Biochemist: The target is a DUF6429 domain-containing protein from the Terrabacteria group, possibly just one domain of it, and the binder is an antibody Fv.

Target: MEWDTDKIDEMALAVMFFSMFDEKLFDDTYYARMWKGLSWAITDRMHEKGWIADPRSKNKSVVVSEEGRKLAEELAVKYFARK

Starting Fv: VH: EVQLQQSGAELVKPGASVKLSCTASGFTGDGGQVHWVKQRPEQGLEWIGRIDLLFDRIKYDPKFQGKATITADTSSNTAYLQLSSLTSEDTAVYYCARGNDDGYWGQGTTLTVSS VL: DIVLTQSQKFMSTSVGDRVSVTCKASQNVRSYLAWYQQKPGQSPKALIYSASKRFSGVPDRFTGSGSGTDFTLTISNVQSEDLAEYFCQQNLYFPYTFGGGTKLEIK

Folding the sequences together gives this model.
């Protein structure tokens, strides 16, 4: 079976939107972070796509890029918002 | 206290290049996005592009592709905007901005392109 | 590119009044709309992000509202120091774009 990994990664990002949290850097400036808990294959591809920082660090969470956060929200609305 | 200090005013001839700088202080050093904005009285504010320091990714407005080059030196906490092949249309004030949704702005650098 | 239209280029008001500055986007930008204030001779200052959230230190008299394509910055109890030009900006889709600005005069 050959899986559509782009769709897998989109769905993973959409779900992770609901568990993202902000980390304050300074006044009125935050990065989103998400907890690690998906397979390395998925998080490595998310990193390659520029959605998250390198998942291979020691931290239990990873920084989400501005583009990743915005896409996560868009995908969450597209797939999970009630009509 | 977060501050963005931009380089001083520039007077340059057409055809030359110039490199403007934006140095940040008071940041915790986790990186972030630095945006560059052009302002002319008749044309308003134009977003040139940004560099994401953590992800090392750059985005440009297509109108500035080939005109503008955005770089950064994280060791000095400085971002740069290089403008090439200058014409009178490049005469403007250039701002850098950082923070979520461009919450912090530098003081601006006036560039004048004149014979 | 997403065009932001601020239909009023100039507005005139008096201290204590309530004024509304509008911004219309050519496409749905959800809530990714910011407002900036630029006083004469100064750099822009951020007022509102995410359509309705105030930046730290911004007085409560500045209120952002709207979503999608229609957005409003409302200034209640206008003060003399509110003399400025006001710009909207969308930051959902590249390239990010600004409105043409609205100059507010205080009589």
């Amino acid at each position: 079976m050959e899986w559509d990994t782009d769709k897998i990664d989109e769905m993973a990002l959409a779900v992770m939107f609901f568990s993202m949290f902000d980390e304050k850097l300074f006044d009125d400036t935050y990065y989103a972070r998400m907890w690690k808990g998906l397979s390395w294959a998925i998080t490595d591809r998310m990193h390659e796509k520029g959605w998250i920082a390198d998942p291979r660090s020691k931290n239990k969470s990873v920084v989400v890029s501005e583009e990743g956060r915005k896409l996560a929200e868009e995908l969450a609305v597209k797939y999970f918002a009630r009509k | 206290e977060v501050q963005l200090q931009q380089s001083g005013a520039e007077l340059v001839k057409p055809g030359a290049s110039v490199k403007l700088s934006c140095t940040a202080s008071g940041f915790t050093g986790d990186g972030g996005q630095v945006h560059w904005v052009k302002q002319r009285p008749e044309q308003g504010l134009e977003w040139i592009g940004r560099i994401d320091l953590l992800f090392d990714r750059i985005k440009y407005d297509p109108k500035f592709q080939g005109k503008a080059t955005i770089t950064a030196d994280t060791s000095s906490n400085t971002a740069y905007l290089q403008l090439s092949s200058l014409t009178s249309e490049d005469t403007a004030v250039y701002y850098c901005a950082r923070g979520n949704d461009d919450g912090y702005w530098g003081q601006g650098t006036t560039l004048t392109v004149s014979s | 590119d997403i065009v932001l239209t601020q239909s009023q280029k100039f507005m005139s008001t008096s201290v204590g009044d309530r004024v509304s500055v509008t911004c219309k986007a050519s496409q749905n930008v959800r809530s990714y709309l910011a407002w900036y204030q630029q006083k004469p001779g100064q750099s822009p200052k951020a007022l509102i992000y995410s359509a309705s959230k105030r930046f730290s230190g911004v007085p409560d008299r500045f209120t952002g509202s709207g979503s999608g394509t229609d957005f409003t910055l409302t200034i209640s109890n206008v003060q003399s120091e509110d003399l400025a030009e006001y710009f909207c900006q969308q930051n959902l889709y590249f390239p990010y774009t600004f409105g043409g600005g609205t100059k507010l005069e205080i009589k």

Numbering runs sequentially along each chain. What is the site like?

Structural biologist: On the target, a strand-and-loop stretch carries Phe26, Asp28, Tyr30 and Tyr31, a patch includes Ile52 and Val63, and a charged helix runs from Glu66 to Val77. All the structures and outcomes we discuss are computed predictions, not measurements.

Biochemist: What does heavy-chain Tyr104→Asn in CDR-H3 do?

Structural biologist: It is predicted to bind much worse. Tyrosine rests against target Phe26, while the asparagine variant has no reliable placement. A small amide probably cannot replace that aromatic surface.

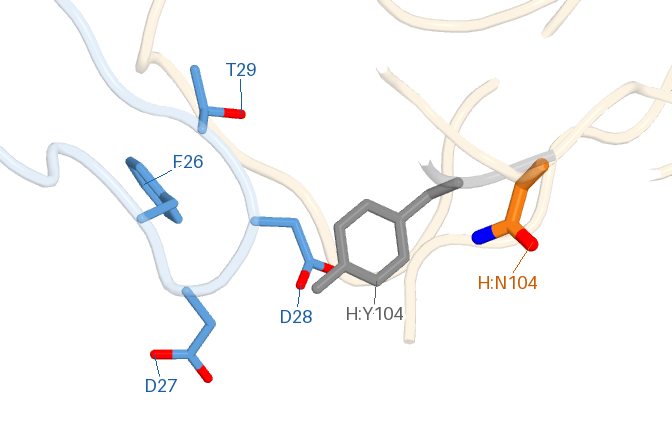
Heavy-chain Tyr104→Asn near target Phe26 and Asp28, with the old side chain gray, the new one orange and target residues blue. These views use one predicted model apiece and draw its polar contacts as dashes; a bond that most other predictions lack is treated as absent in the text.

Biochemist: And heavy-chain Gly99→Ser with Asn100→Ile, in the same loop?

Structural biologist: Predicted binding is again much worse. Gly99 only grazes target Phe26 and Thr29, but Asn100 hydrogen-bonds to target Glu66 and the backbone of Tyr30. Isoleucine's side chain cannot make those bonds, although the variant's position is uncertain and either replacement could be responsible.

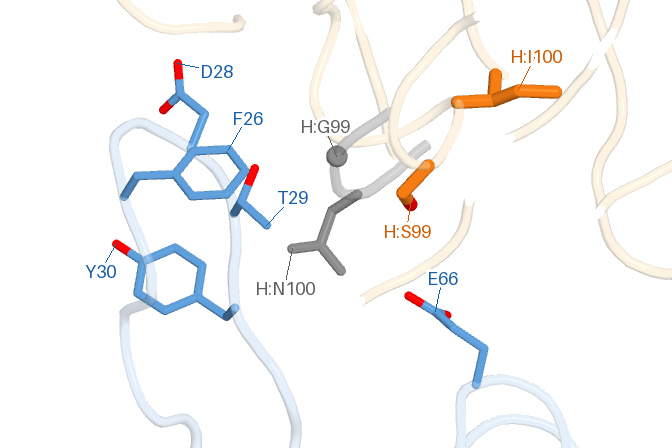
Heavy-chain Gly99→Ser and Asn100→Ile, laid onto the parent's pose, near target Thr29, Tyr30 and Glu66.

Biochemist: What about heavy-chain Phe27→Trp with Gly31→Tyr in CDR-H1?

Structural biologist: That variant is predicted to bind worse. In the parent sequence, Phe27 leans on target Phe26 and Gly31 brushes target Tyr31. Both replacements add bulk, so crowding is plausible, but no dependable pose emerges to show it.

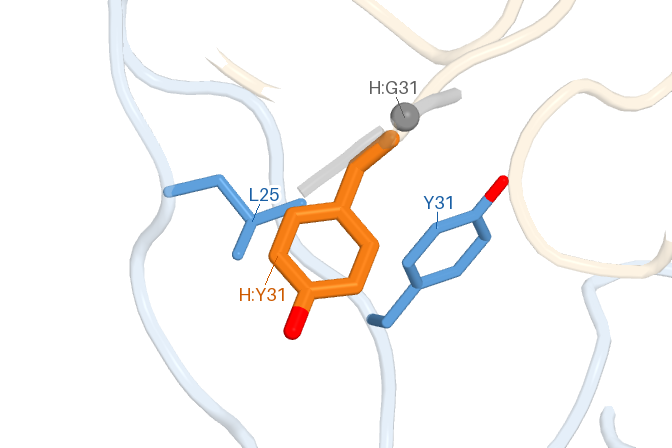
Heavy-chain Gly31→Tyr beside target Leu25 and Tyr31.

Biochemist: How does heavy-chain Asp101→Asn in CDR-H3 fare?

Structural biologist: It is predicted to bind about the same, so it is not kept. Aspartate has no consistent target contact here, and asparagine just reaches target Asp28. Some packing elsewhere disappears, but the charge itself seems to matter little.

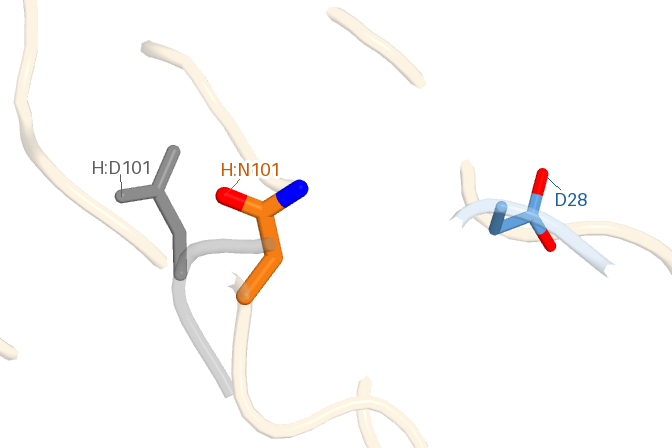
Heavy-chain Asp101→Asn next to target Asp28.

Biochemist: Take heavy-chain Arg50→Tyr in CDR-H2 with light-chain Leu92→Asp in CDR-L3.

Structural biologist: The pair is predicted to bind much worse, with no trustworthy pose. Arg50 and Leu92 only skim target Glu67 and Lys70, respectively, so direct contacts explain little. Removing a positive charge and adding a negative one may be unfavorable beside a glutamate-rich helix.

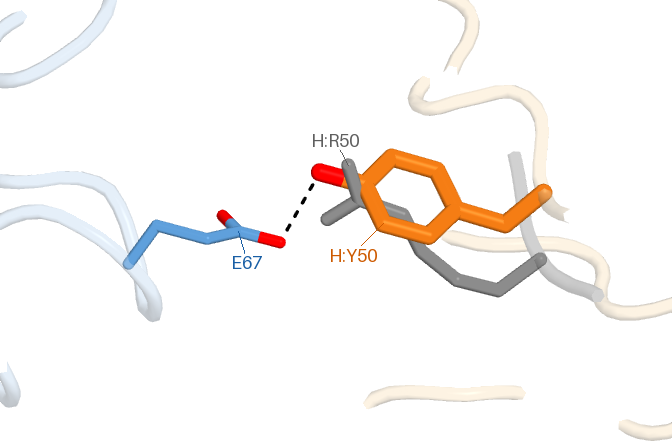
Heavy-chain Arg50→Tyr near target Glu67.

Biochemist: What happens with light-chain Tyr32→Ile in CDR-L1 and Ser56→Phe in CDR-L2?

Structural biologist: Binding is expected to be much worse. Tyr32 lies against target Lys70 and Glu73 and hydrogen-bonds to the latter, while the backbone of Ser56 bonds to target Asp28. Isoleucine lacks both ring and hydroxyl, which may matter, but the paired replacements and unresolved pose leave the cause open.

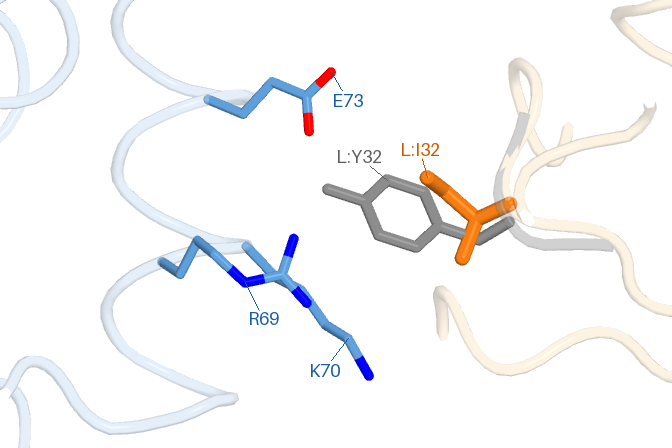
Light-chain Tyr32→Ile, laid onto the parent's pose, near target Arg69, Lys70 and Glu73.

Biochemist: And heavy-chain Asp52→Ala in CDR-H2 with Tyr104→Arg?

Structural biologist: The prediction is worse binding, and the Fv's placement is unclear. Asp52 has only a glancing contact with target Tyr31. Like asparagine, arginine at 104 removes the ring facing target Phe26, which fits an aromatic preference, though the alanine could contribute.

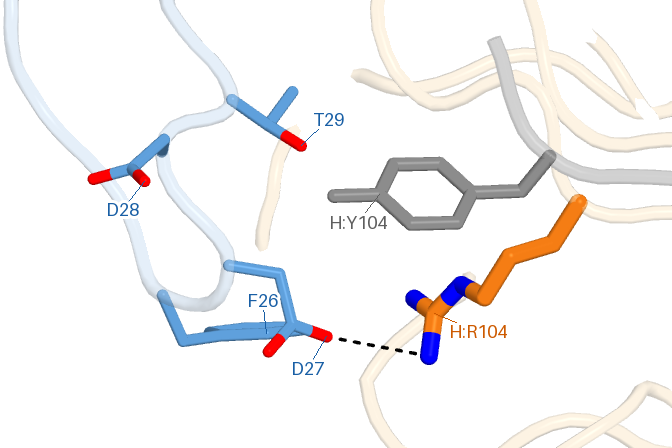
Heavy-chain Tyr104→Arg near target Phe26, Asp27 and Asp28.

Biochemist: What about heavy-chain Arg57→His in CDR-H2 with Asp102→Phe in CDR-H3?

Structural biologist: This variant is predicted to bind better and becomes the parent sequence. Histidine gives up arginine's hydrogen bond to the backbone of target Glu48 but stays against target Gly50. Position 102, previously without a stable contact, now bonds to target Asp28 through its backbone, so shedding a negative charge may help the loop approach. Heavy-chain Asp52 and Phe55 also settle against target Tyr31, with Asp52 adding a hydrogen bond. Neither replacement can take sole credit.

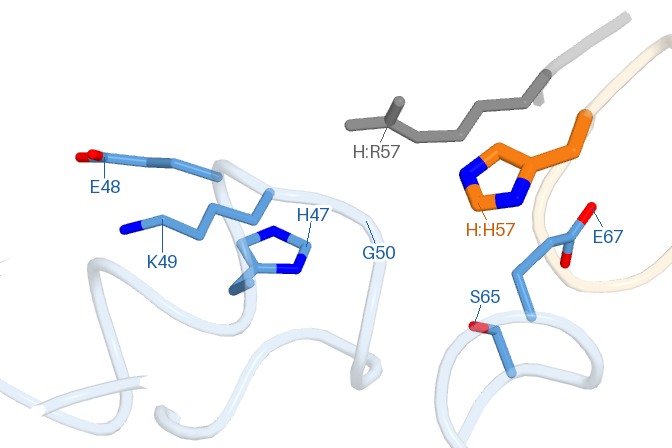
Heavy-chain Arg57→His near target Glu48, Gly50 and Glu67.

Biochemist: On that parent, what does heavy-chain Asn100→Ser do?

Structural biologist: Serine is predicted to bind worse. Asparagine now bonds backbone to backbone with target Asp28, and its side chain bonds to the backbone of target Tyr30. Serine still touches Tyr30 and bonds to it through its own backbone, but loses the Asp28 link. It may be too short to anchor the loop as the amide does.

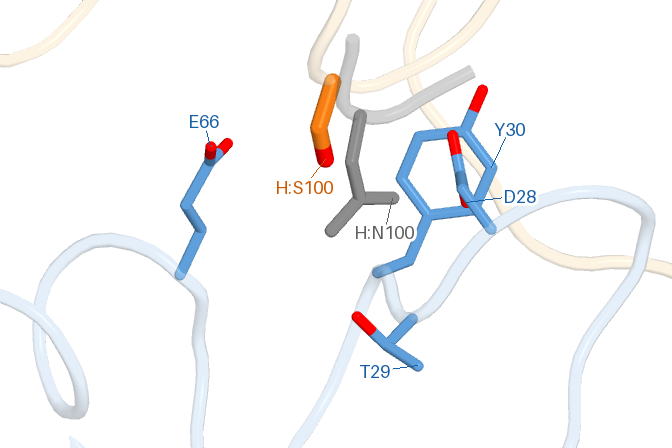
Heavy-chain Asn100→Ser among target Asp28, Thr29, Tyr30 and Glu66.

Biochemist: And heavy-chain Asn100→Pro?

Structural biologist: That too is predicted to bind worse. The bonds to target Asp28 and Tyr30 vanish, leaving faint contact with target Thr29 and Glu66. Proline has neither a backbone NH nor a polar side chain, so both substitutes point toward a need for asparagine's hydrogen bonding.

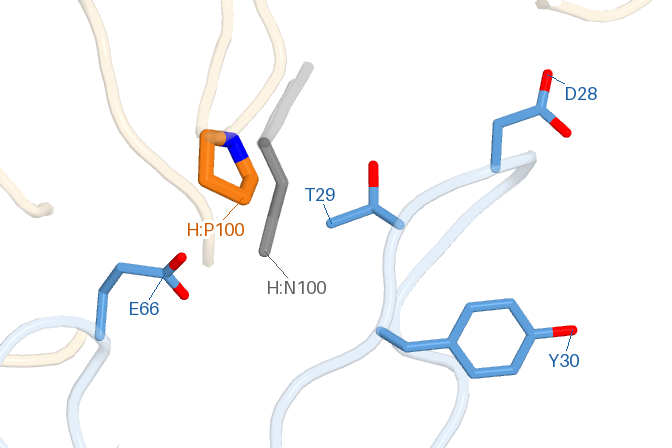
Heavy-chain Asn100→Pro among target Asp28, Thr29, Tyr30 and Glu66.

Biochemist: How about heavy-chain Gly26→Arg in CDR-H1 with Asp52→Gly?

Structural biologist: Together they are predicted to bind much worse. Arginine makes fuller contact with target Phe26 than glycine does, but heavy-chain Phe27 loses its hold there. Gly52 gives up aspartate's hydrogen bond and packing with target Tyr31, and heavy-chain Phe55 leaves that ring too. Disruption at either aromatic residue could account for the drop.

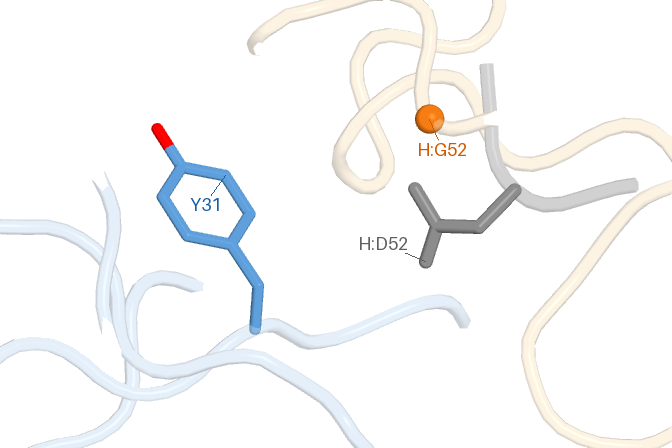
Heavy-chain Asp52→Gly beside target Tyr31.

Biochemist: What comes of heavy-chain Thr28→Pro in CDR-H1 with light-chain Arg30→Leu in CDR-L1?

Structural biologist: Predicted binding is better, and both replacements enter the parent sequence. Proline sits against target Phe26, which threonine hardly reaches. Leucine keeps arginine's packing on target Glu73 and adds target Val77. Nearby, light-chain Tyr32 gains a hydrogen bond to target Arg69, and light-chain Tyr93 meets target Glu74. Both new side chains plausibly help by covering nonpolar surface, but their shares cannot be separated.

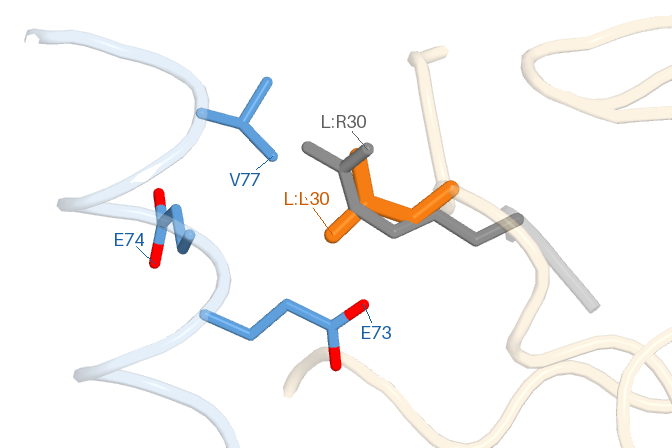
Light-chain Arg30→Leu near target Glu73, Glu74 and Val77.

Biochemist: What does heavy-chain Asp101→Gly do now?

Structural biologist: It is predicted to bind worse, despite removing a negative charge close to target Asp28. The backbones of heavy-chain residues 101 and 102 both lose their hydrogen bonds to that aspartate. Since asparagine is tolerated in the starting sequence, glycine's flexibility is a likelier cause than the missing charge.

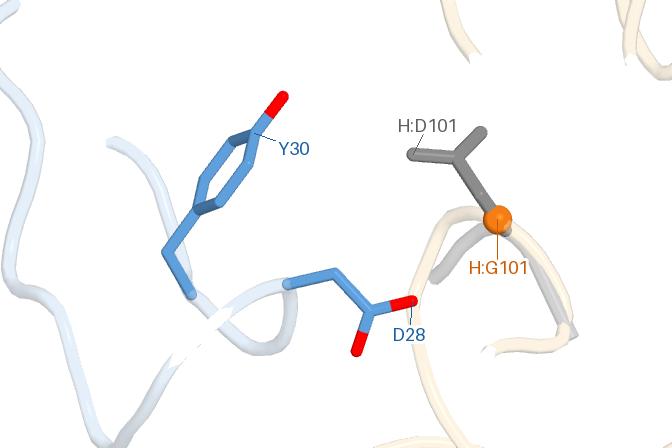
Heavy-chain Asp101→Gly near target Asp28 and Tyr30.

Biochemist: And heavy-chain Gly32→Ser in CDR-H1 with light-chain Phe55→Asn in CDR-L2?

Structural biologist: The variant is predicted to bind much worse. Position 32 trades a backbone hydrogen bond to target Tyr31 for a side-chain bond to target Asp28, and light-chain position 55 stops covering Asp28. Heavy-chain Val2 and Phe27 also leave target Phe26. This suggests a shifted interface, which either replacement might cause.

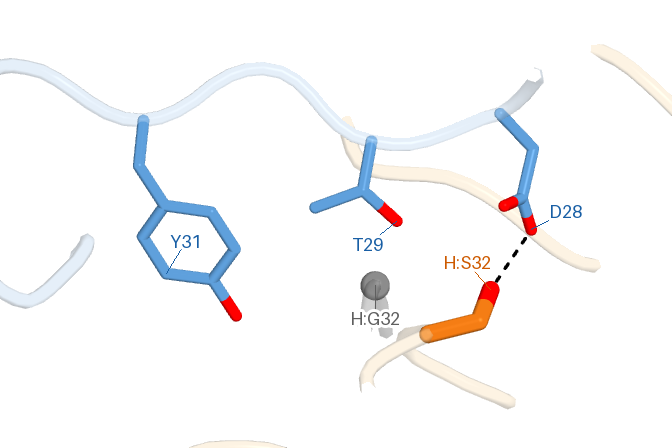
Heavy-chain Gly32→Ser near target Asp28, Thr29 and Tyr31.

Biochemist: What about heavy-chain His57→Gln with light-chain Leu30→Arg?

Structural biologist: Much worse binding is predicted. Glutamine only brushes target Gly50, where histidine packs. Arginine forms a salt bridge with target Glu73 and bonds to the backbone of target Lys70, but loses target Val77, while light-chain Tyr93 leaves target Glu74. The new polar bonds apparently do not offset the packing lost across the two sites.

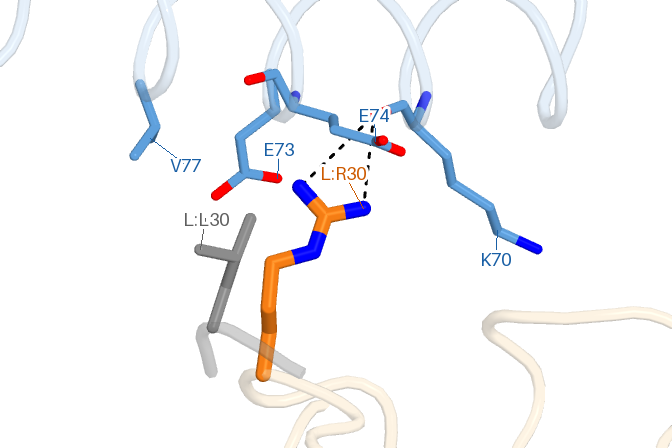
Light-chain Leu30→Arg near target Lys70, Glu73, Glu74 and Val77.

Biochemist: And heavy-chain Lys59→Asn in CDR-H2?

Structural biologist: It is predicted to bind better and is kept. Lysine lies against target Glu67, whereas asparagine has no lasting target contact. Heavy-chain His57 now hydrogen-bonds to Glu67, and heavy-chain Arg50 switches its salt bridge from target Glu66 to Glu67. The shorter side chain may free that glutamate for better partners, even though it ends up near the like charge of heavy-chain Asp52.

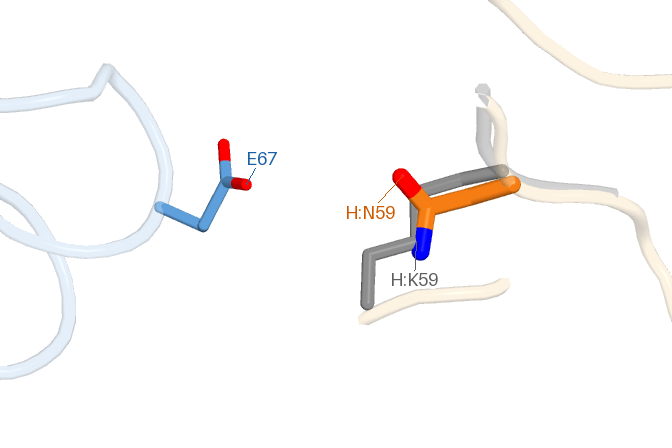
Heavy-chain Lys59→Asn near target Glu67.

Biochemist: Which design is best overall?

Structural biologist: That last variant, which carries heavy-chain Thr28→Pro, Arg57→His, Lys59→Asn and Asp102→Phe, plus light-chain Arg30→Leu. It is predicted to bind much better than the start, with a confidently modelled interface.

Final Fv: VH: EVQLQQSGAELVKPGASVKLSCTASGFPGDGGQVHWVKQRPEQGLEWIGRIDLLFDHINYDPKFQGKATITADTSSNTAYLQLSSLTSEDTAVYYCARGNDFGYWGQGTTLTVSS VL: DIVLTQSQKFMSTSVGDRVSVTCKASQNVLSYLAWYQQKPGQSPKALIYSASKRFSGVPDRFTGSGSGTDFTLTISNVQSEDLAEYFCQQNLYFPYTFGGGTKLEIK

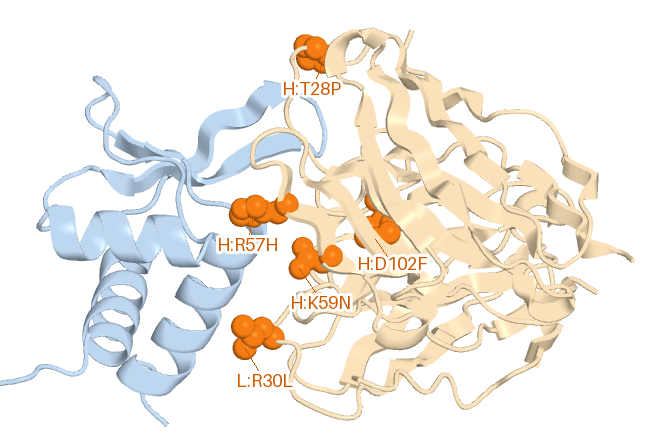
The final complex, with the target pale blue, the binder pale orange and side chains that differ from the start as orange spheres.

Biochemist: So what does this target want from a binder?

Structural biologist: The predictions favor rings around target Phe26, supplied by heavy-chain Phe27, Pro28 and Tyr104. Target Tyr31 and the patch around Ile52 and Val63 suit the hydrophobic heavy-chain Leu54 and Phe55, with hydrogen bonds to Tyr31 from heavy-chain Gly32 and Asp52. Target Asp28 takes backbone bonds from CDR-H3 and cover from light-chain Phe55, while the amide of heavy-chain Asn100 ties that loop to target Tyr30.

Along the helix, target Glu67 pairs with heavy-chain Arg50 and His57, with a short side chain favored at heavy-chain 59. Light-chain Tyr32 and Tyr96 provide hydrogen-bonding rings around target Lys70 and Glu73, and the nonpolar light-chain Leu30 reaches target Val77.

The predictions argue against losing the ring at heavy-chain 104, replacing heavy-chain Asn100 or putting glycine at heavy-chain 101. Less certainly, since the evidence comes from paired replacements, they disfavor added bulk at heavy-chain 26, 27, 31 and 32, and trading close packing for a salt bridge.